# Side-chain changes in a nanobody designed against a SnoaL-like domain protein

The target is a SnoaL-like domain protein from Gammaproteobacteria.

Target sequence: MTDQIDTADHILELERMTSRLLATGDVDKMMEYMAEDVKLLNPGMELLVGNHHEKEGLEAARDTEGLDMSFQPTGAEISSSGDMAFAYGEISMKLPDGSQQTEKYVTIWRKKHGKWQVVLQARNANE

Starting nanobody, numbered sequentially rather than by an antibody scheme: QVQLVESGGGLVQAGGSLRLSCTASGRTIDYYDMAWFRQAPGKEREFLATVKALDGSTYYMDSVKGRFTISRDKGKNTVYLQMDSLKPEDTAVYYCTATHEQYPGIEYWGQGTQVTVSS

Structure prediction before any mutation:
């Protein structure tokens, strides 16, 4: 087994890939990148822990007529040990009432047993 | 999609009680904060009470605290509003709502049920 050092560009590619999965509504594949105990920090509400919250939430959003969500990663940084990283970017949402919201976000990635998964997501409203 | 159907409204004398029910279909209420609102004729819609999806904690507006009780039965996918010590000023159309715990832009409203409290 060769030692491999991942880079911030690799983390950005993971973010871009999951952004495409969101756009196509492929929630099952997105969940492969979410830790079982992921922490979800959403604006104006209490902390949610557990990827079942994210799975149900993404399915509910995908299945809600008039709701569109997308995100675009801006940048990423990786730890010197190569097993922790963060990425950040912007979120756009069109709501069923026709209104538009924008947010900024950060994801924390952790590599465990050769696999990168999101362990924390935070969203912060621009308004 | 979630559909909410309220029932249990009607005519009641002051001091009486009613229990409103709101049954959800389409998705489980386990991931939704459930709430009750009311709207009297010529008045703005008024929030009354909520029960949180995550931990079942409740919050009540002062106007109904101690008289109204919100509760849920996850097995029946139903939320209730027990209304005691009713007053004529409680006369209104009562609405059930479901707001997604993670995405509050995902929100559903029932069509409402009339409560009329006579003096």
């Amino acid at each position: 087994m060769t030692d491999q050092i991942d880079t911030a560009d690799h983390i950005l590619e993971l973010e871009r890939m999951t952004s495409r999965l969101l756009a196509t509504g492929d929630v099952d594949k997105m969940m492969e990148y979410m830790a079982e105990d992921v922490k979800l920090l959403n604006p104006g509400m209490e902390l949610l822990v557990g990827n079942h919250h994210e799975k149900e939430g993404l399915e509910a959003a995908r299945d809600t007529e008039g709701l569109d969500m997308s995100f675009q990663p801006t940048g990423a940084e990786i730890s010197s040990s190569g097993d922790m990283a963060f990425a950040y970017g912007e979120i756009s949402m069109k709501l069923p009432d026709g209104s538009q919201q924008t947010e900024k976000y950060v994801t924390i990635w952790r590599k465990k047993h050769g696999k990168w998964q999101v362990v924390l997501q935070a969203r912060n409203a621009n308004e | 999609q979630v559909q909410l159907v309220e029932s249990g409204g009607g005519l009641v004398q002051a001091g009486g009680s009613l229990r409103l029910s709101c049954t959800a279909s389409g998705r489980t209420i386990d991931y939704y904060d459930m709430a009750w609102f009311r709207q009297a004729p010529g008045k703005e819609r008024e929030f009354l009470a909520t029960v949180k999806a995550l931990d079942g904690s409740t919050y009540y507006m002062d106007s109904v605290k101690g008289r109204f009780t919100i509760s849920r039965d996850k097995g029946k996918n139903t939320v209730y509003l027990q209304m005691d010590s009713l007053k004529p000023e409680d006369t209104a159309v009562y609405y059930c709502t479901a707001t997604h715990e993670q995405y509050p832009g995902i929100e559903y409203w029932g069509q409402g049920t009339q409560v009329t409290v006579s003096s």

All structures and outcomes below are computed predictions, and none has been tested by experiment.

1. Binding after the change of tyrosine 108 to phenylalanine is predicted to be on par with that of the starting design, the first incumbent. In the binder's CDR3, Tyr108 only grazes target Thr64, and phenylalanine makes no lasting contact. The hydroxyl appears to contribute little, and the change is not kept.

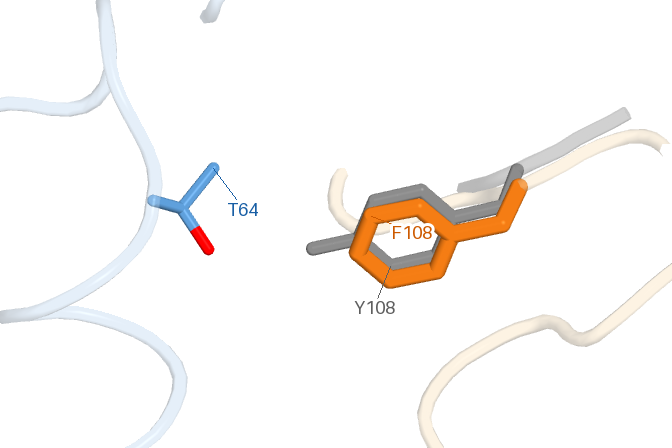
Tyrosine 108 to phenylalanine near target Thr64, with the old side chain in gray, the new one in orange and the target residue in blue. Each close-up shows one of several predicted models, with close polar atoms joined by dashes; the text follows the consensus of the predictions, so the two can differ.

2. Carrying tyrosine 103 to leucine in CDR3, the binder is impaired in predicted binding relative to the incumbent. Its Tyr103 rests against target Gly57 and Met69, whereas leucine meets target Ala61. Among other shifts, binder Gln102 loses its hydrogen bond to target Asn42. A flat ring probably covers the backbone exposed at a helical glycine better than a shorter, branched side chain does. Tyrosine stays.

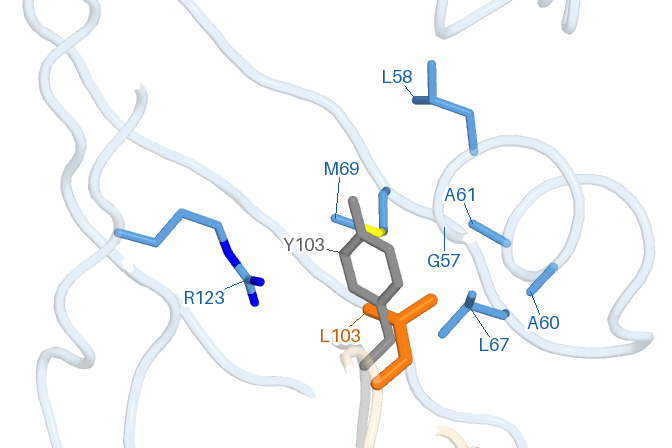
Tyrosine 103 to leucine, with target residues including Gly57, Ala61 and Met69.

3. Taken alone, arginine 27 to phenylalanine gives a variant expected to bind about as tightly as the incumbent. In the binder's CDR1, Arg27 forms salt bridges with target Glu56 and Asp63 and lies against Ala60 of the same helix. Phenylalanine holds none of these contacts. The ion pairs may gain little over interactions with water, which would explain why their loss is tolerated. The incumbent stands.

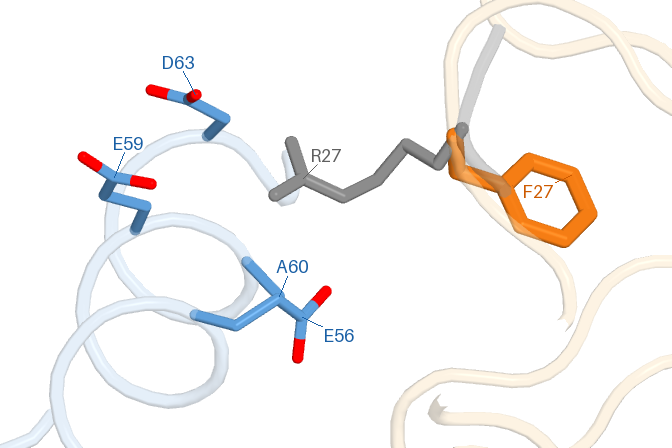
Arginine 27 to phenylalanine beside target Glu56, Glu59, Ala60 and Asp63.

4. Versus the incumbent, the tyrosine 108 to glutamine variant is predicted to bind about equally well. The faint contact with target Thr64 disappears, and glutamine finds no steady partner. Since aromatic and polar replacements fare alike, this binder position seems peripheral to the interface. The change is set aside.

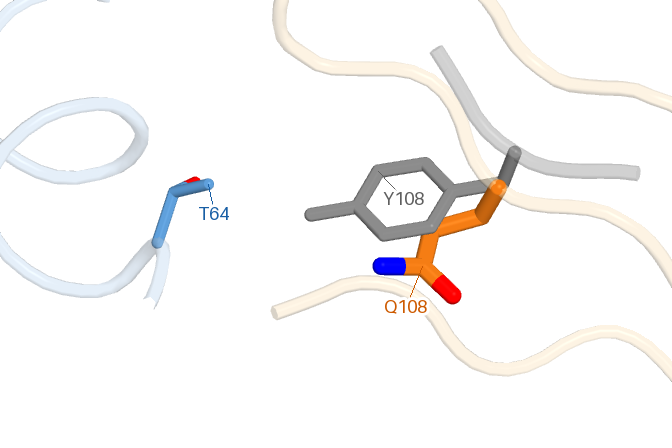
Tyrosine 108 to glutamine, shown with target Thr64.

5. Modelled binding after the change of leucine 54 to proline is better than that of the incumbent. In the binder's CDR2, Leu54 sits against target Leu48, while proline only brushes target Glu46. Elsewhere, binder Tyr103 gains a hydrogen bond to target Glu54, although binder Glu101 and Gln102 lose theirs to target His53 and Asn42, respectively. The local contacts do not explain the gain; proline may restrain the loop in a way that lets CDR3 settle differently. This variant becomes the incumbent.

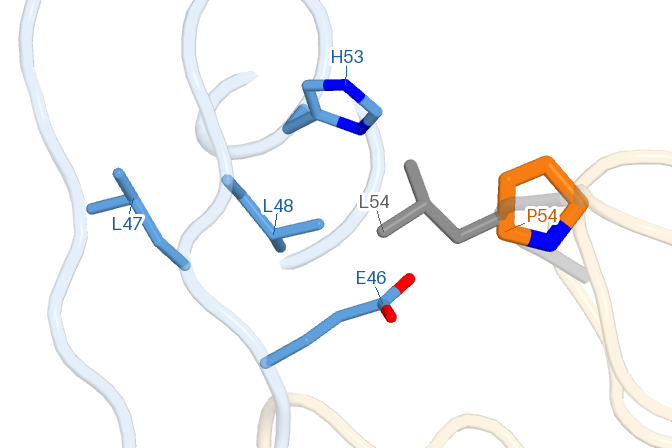
Leucine 54 to proline near target Glu46, Leu47, Leu48 and His53.

6. With isoleucine 106 changed to glycine, the binder has weaker predicted binding than the incumbent. Ile106 of its CDR3 covers a nonpolar patch formed by target Ala60, Ala61 and Leu67, whereas glycine scarcely reaches target Thr64. Binder Pro104 also parts from target Gln101. Removing the side chain probably uncovers the patch and may loosen the loop. Isoleucine is retained.

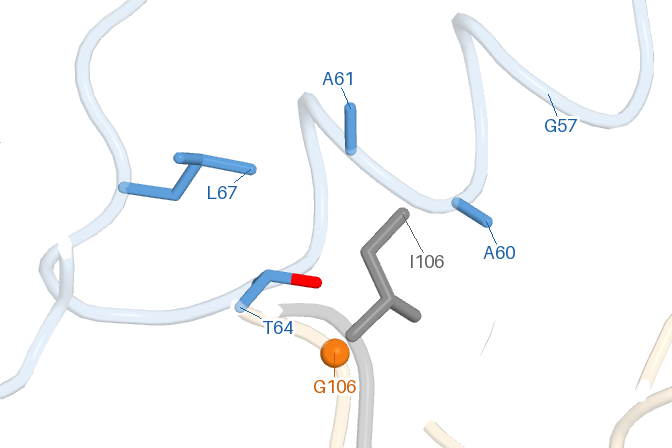
Isoleucine 106 to glycine, with target residues including Ala60, Ala61, Thr64 and Leu67.

7. On its own, tyrosine 103 to glutamine is expected to make the binder hold the target less tightly than the incumbent does. Binder Tyr103 now hydrogen-bonds to target Glu54 and nestles among target Gly57, Leu58, Met69 and Arg123. Glutamine bonds to the backbone of target Gly57 and touches target Ala61, but gives up the other partners. Even the return of the hydrogen bonds lost in round 5 does not compensate, which suggests that the ring's reach and surface matter. The change is dropped.

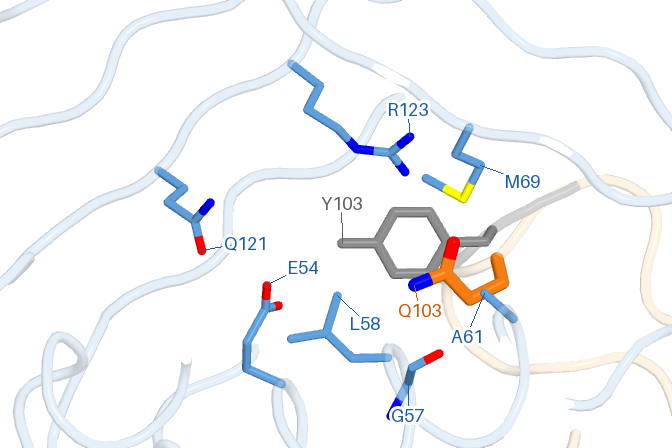
Tyrosine 103 to glutamine, with target residues including Glu54, Gly57, Ala61, Met69 and Arg123.

8. Against the incumbent, the histidine 100 to threonine variant binds about equally well in the prediction. His100 of the binder's CDR3 lies against target Glu56 and Gly57, while threonine only skims target Met45. The salt bridge from binder Arg27 to target Glu56 is among the other contacts lost, consistent with its dispensability in round 3. Histidine seems inessential here, but the incumbent is unchanged.

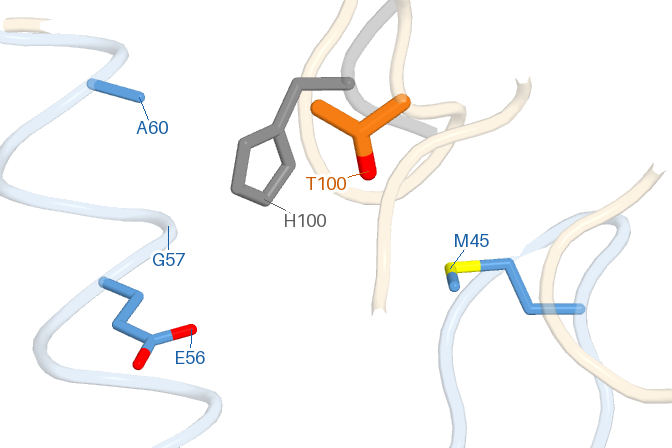
Histidine 100 to threonine among target Met45, Glu56, Gly57 and Ala60.

9. Predicted binding after the change of glutamate 101 to valine is far better than that of the incumbent. Glu101 of the binder's CDR3 makes only glancing contact with target Met45, whereas valine packs against it. Binder Tyr31 also gains a hydrogen bond to target His53. A compact hydrophobic group suits methionine, and removing a carboxylate probably eases both the cost of shedding water and repulsion from this acidic site. Valine joins Pro54 in the new incumbent.

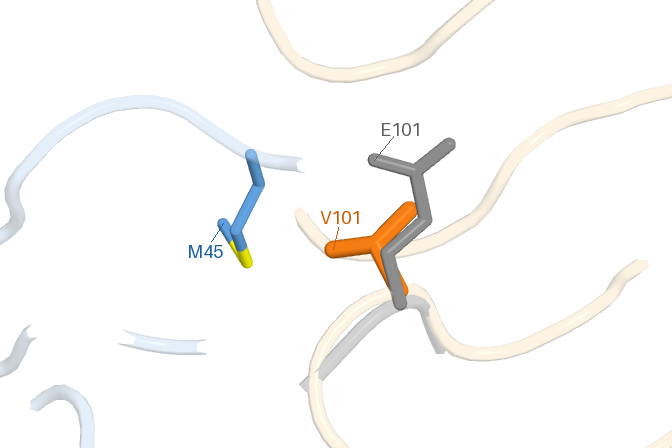
Glutamate 101 to valine next to target Met45.

10. Carrying tyrosine 31 to arginine in CDR1, the binder is computed to bind less well than the incumbent. Its Tyr31 hydrogen-bonds to target His53 and leans on both that residue and target Glu56. Arginine merely grazes these, along with target Met45 and Leu48, and forms no salt bridge despite the nearby acid. Binder His100 gains a hydrogen bond to target Glu56, but this apparently cannot make up for a well-seated ring. Tyrosine remains.

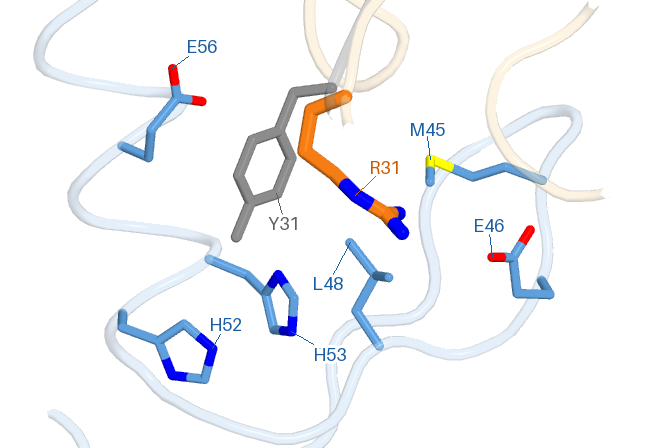
Tyrosine 31 to arginine, with target residues including Met45, Leu48, His53 and Glu56.

11. By itself, tyrosine 32 to phenylalanine yields a variant that, as modelled, may well bind as tightly as the incumbent. Tyr32 of the binder's CDR1 lightly touches target Glu56 and Ala60, and phenylalanine keeps only the slight contact with Glu56. Binder His100 again gains a hydrogen bond to that glutamate, without evident benefit. The hydroxyl seems unimportant, and the change is not adopted.

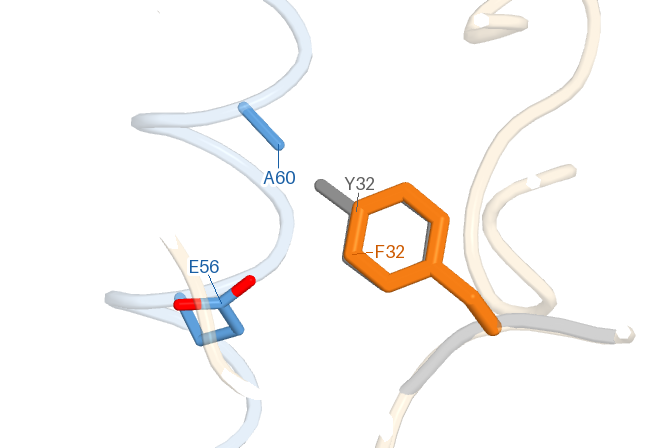
Tyrosine 32 to phenylalanine near target Glu56 and Ala60.

12. Versus the incumbent, the proline 54 to phenylalanine variant is predicted to bind better. Binder Pro54 by now rests against target Glu46, and phenylalanine extends that contact to Met45 and Leu48 of the same target loop. The ring plausibly buries more nonpolar surface, sharing the methionine with binder Val101. Hydrophobicity alone is an unlikely explanation, since leucine fares worse than proline in round 5. Phe54 is carried forward with Val101.

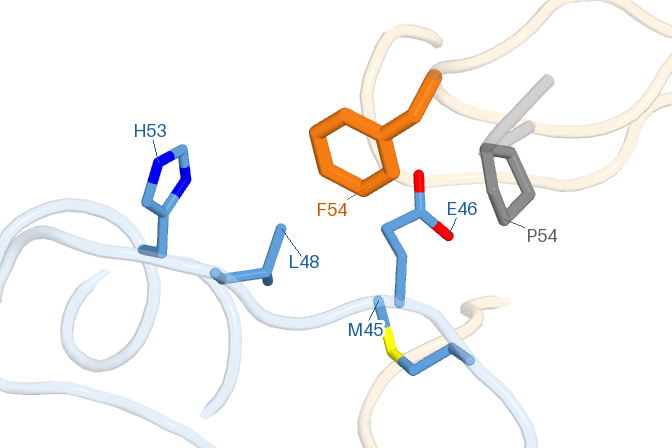
Proline 54 to phenylalanine beside target Met45, Glu46, Leu48 and His53.

13. Computed binding after the change of alanine 53 to proline is on par with that of the incumbent. In the binder's CDR2, Ala53 has only a marginal contact with target Glu46, and proline has none that persists. The loop appears to accept a more constrained backbone here without profiting from it, and alanine is kept.

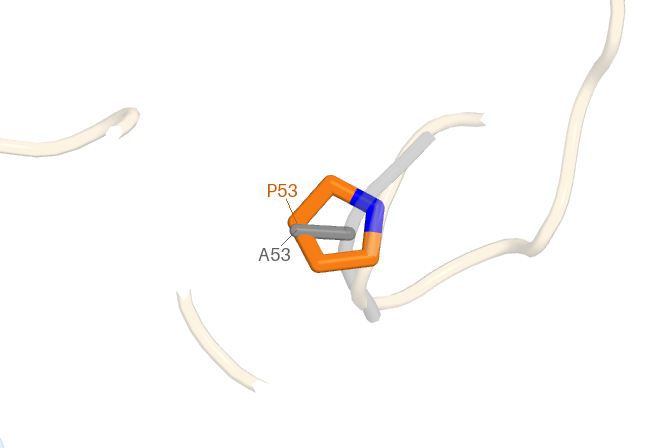
Alanine 53 to proline, with no target residue near enough to be drawn.

14. With valine 101 changed to proline, the binder is impaired in predicted binding relative to the incumbent. Both residues lie against target Met45, so the visible differences are elsewhere. Binder Tyr31 loses its hydrogen bond and packing with target His53, and binder Phe54 trades target Glu46 for His53. Proline restricts the backbone and lacks an amide hydrogen, so it may reshape CDR3 and disturb the neighbouring loops. Valine stays.

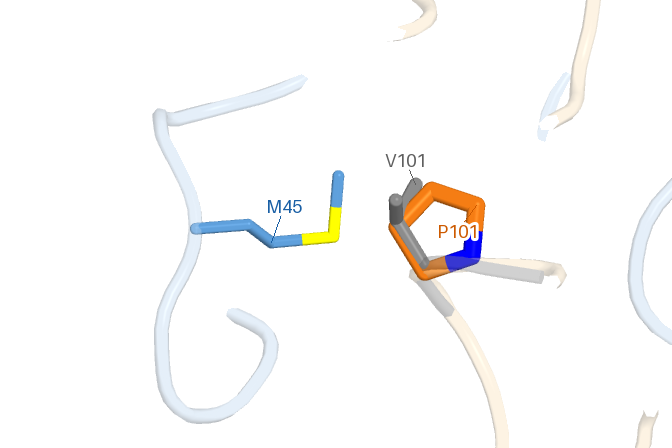
Valine 101 to proline, shown with target Met45.

15. Taken alone, tyrosine 31 to leucine gives a variant expected to bind far less tightly than the incumbent. Leucine touches target Leu48 and His53, but lacks the tyrosine's hydrogen bond to His53 and its contact with target Glu56. Binder Phe54 also comes away from target Met45. Together with round 10, this suggests that the site favors a ring with a polar tip, though neither change separates those features. The incumbent holds.

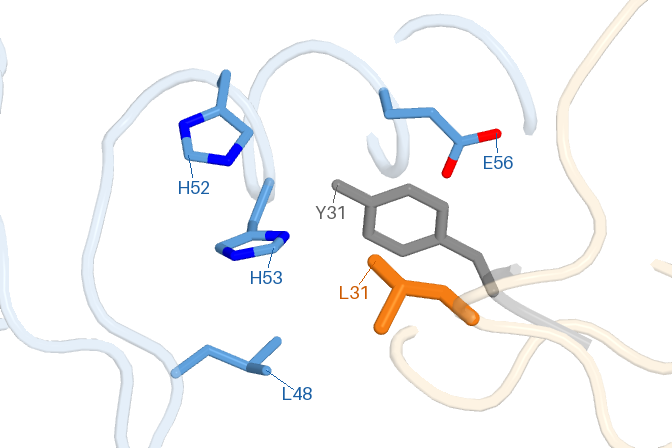
Tyrosine 31 to leucine among target Leu48, His52, His53 and Glu56.

16. Compared with the incumbent, the histidine 100 to tryptophan variant is predicted to bind far worse. Binder His100 now only skirts target Glu56, Gly57 and Ala60, whereas tryptophan presses against target Gly57, Ala60, Ala61 and Leu67. Meanwhile, binder Tyr103 loses its hydrogen bond to target Glu54 and its seat on Gly57, and meets target Met93 instead. As the smaller threonine is tolerated, the likely cause is bulk that displaces a more valuable neighbour. The change is discarded.

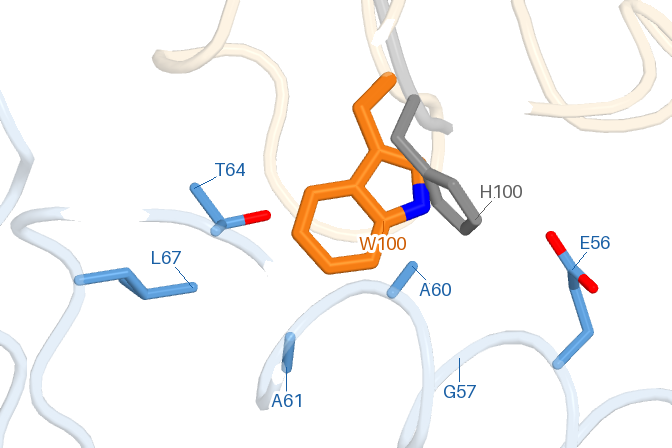
Histidine 100 to tryptophan, with target residues including Gly57, Ala60, Ala61 and Leu67.

17. Predicted binding after the change of tyrosine 103 to leucine, now in a binder carrying Phe54 and Val101, is worse than that of the incumbent. Leucine reaches target Gly57, Ala61 and Met69, but forfeits the hydrogen bond to target Glu54 and the contacts with target Leu58 and Arg123. As in round 2, binder Ile106 loses target Ala61. Simply touching the glycine and methionine thus seems insufficient, and tyrosine is retained.

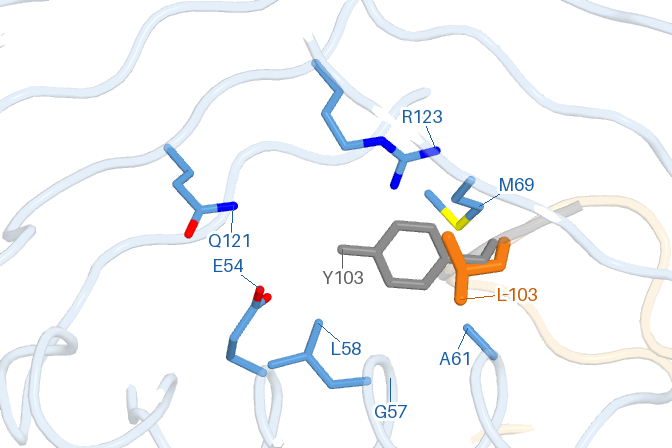
Tyrosine 103 to leucine, with target residues including Glu54, Gly57, Leu58, Met69 and Arg123.

The best design overall is the incumbent from round 12. It differs from the start by leucine 54 to phenylalanine and glutamate 101 to valine, and is predicted to bind far better, with a confidently modelled interface.

Final sequence: QVQLVESGGGLVQAGGSLRLSCTASGRTIDYYDMAWFRQAPGKEREFLATVKAFDGSTYYMDSVKGRFTISRDKGKNTVYLQMDSLKPEDTAVYYCTATHVQYPGIEYWGQGTQVTVSS

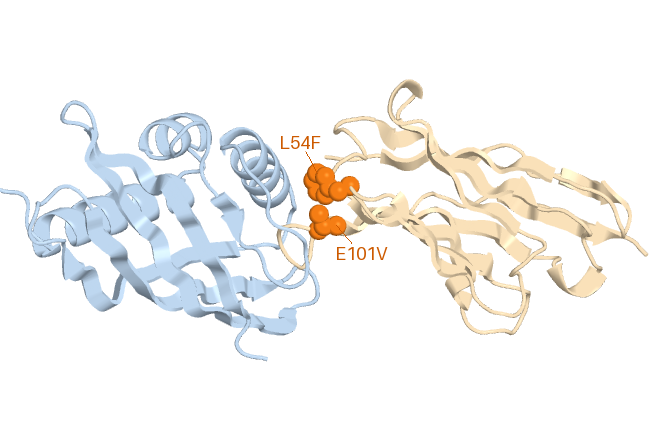
The whole final complex, with the target in pale blue, the binder in pale orange and the changed side chains, Phe54 and Val101, as orange spheres.

The predictions favor a binder that grips the target helix around His53 to Ala61 and covers the loop around Met45. On the helix, they favor tyrosine at binder position 103, lying over target Gly57 and bonding to target Glu54, and tyrosine at binder position 31, bonding to target His53. Binder position 106 appears to need a hydrophobic side chain such as isoleucine for target Ala60, Ala61 and Leu67. Against the target loop, the preferred binder residues are a compact, nonpolar valine at 101 and an aromatic phenylalanine at 54. Binder Gln102 and Pro104 also sit in the interface, but their preferences are untested.

The predictions disfavor glutamate or proline at binder position 101, glycine at 106, a side chain as bulky as tryptophan at 100, and every nonaromatic replacement tried at 31 and 103. The changes tried at binder positions 27, 32, 53 and 108 make little difference, even where salt bridges are lost. Although the site is rich in acidic residues, predicted binding seems to depend chiefly on close nonpolar packing and on leaving binder Tyr31 and Tyr103 undisturbed.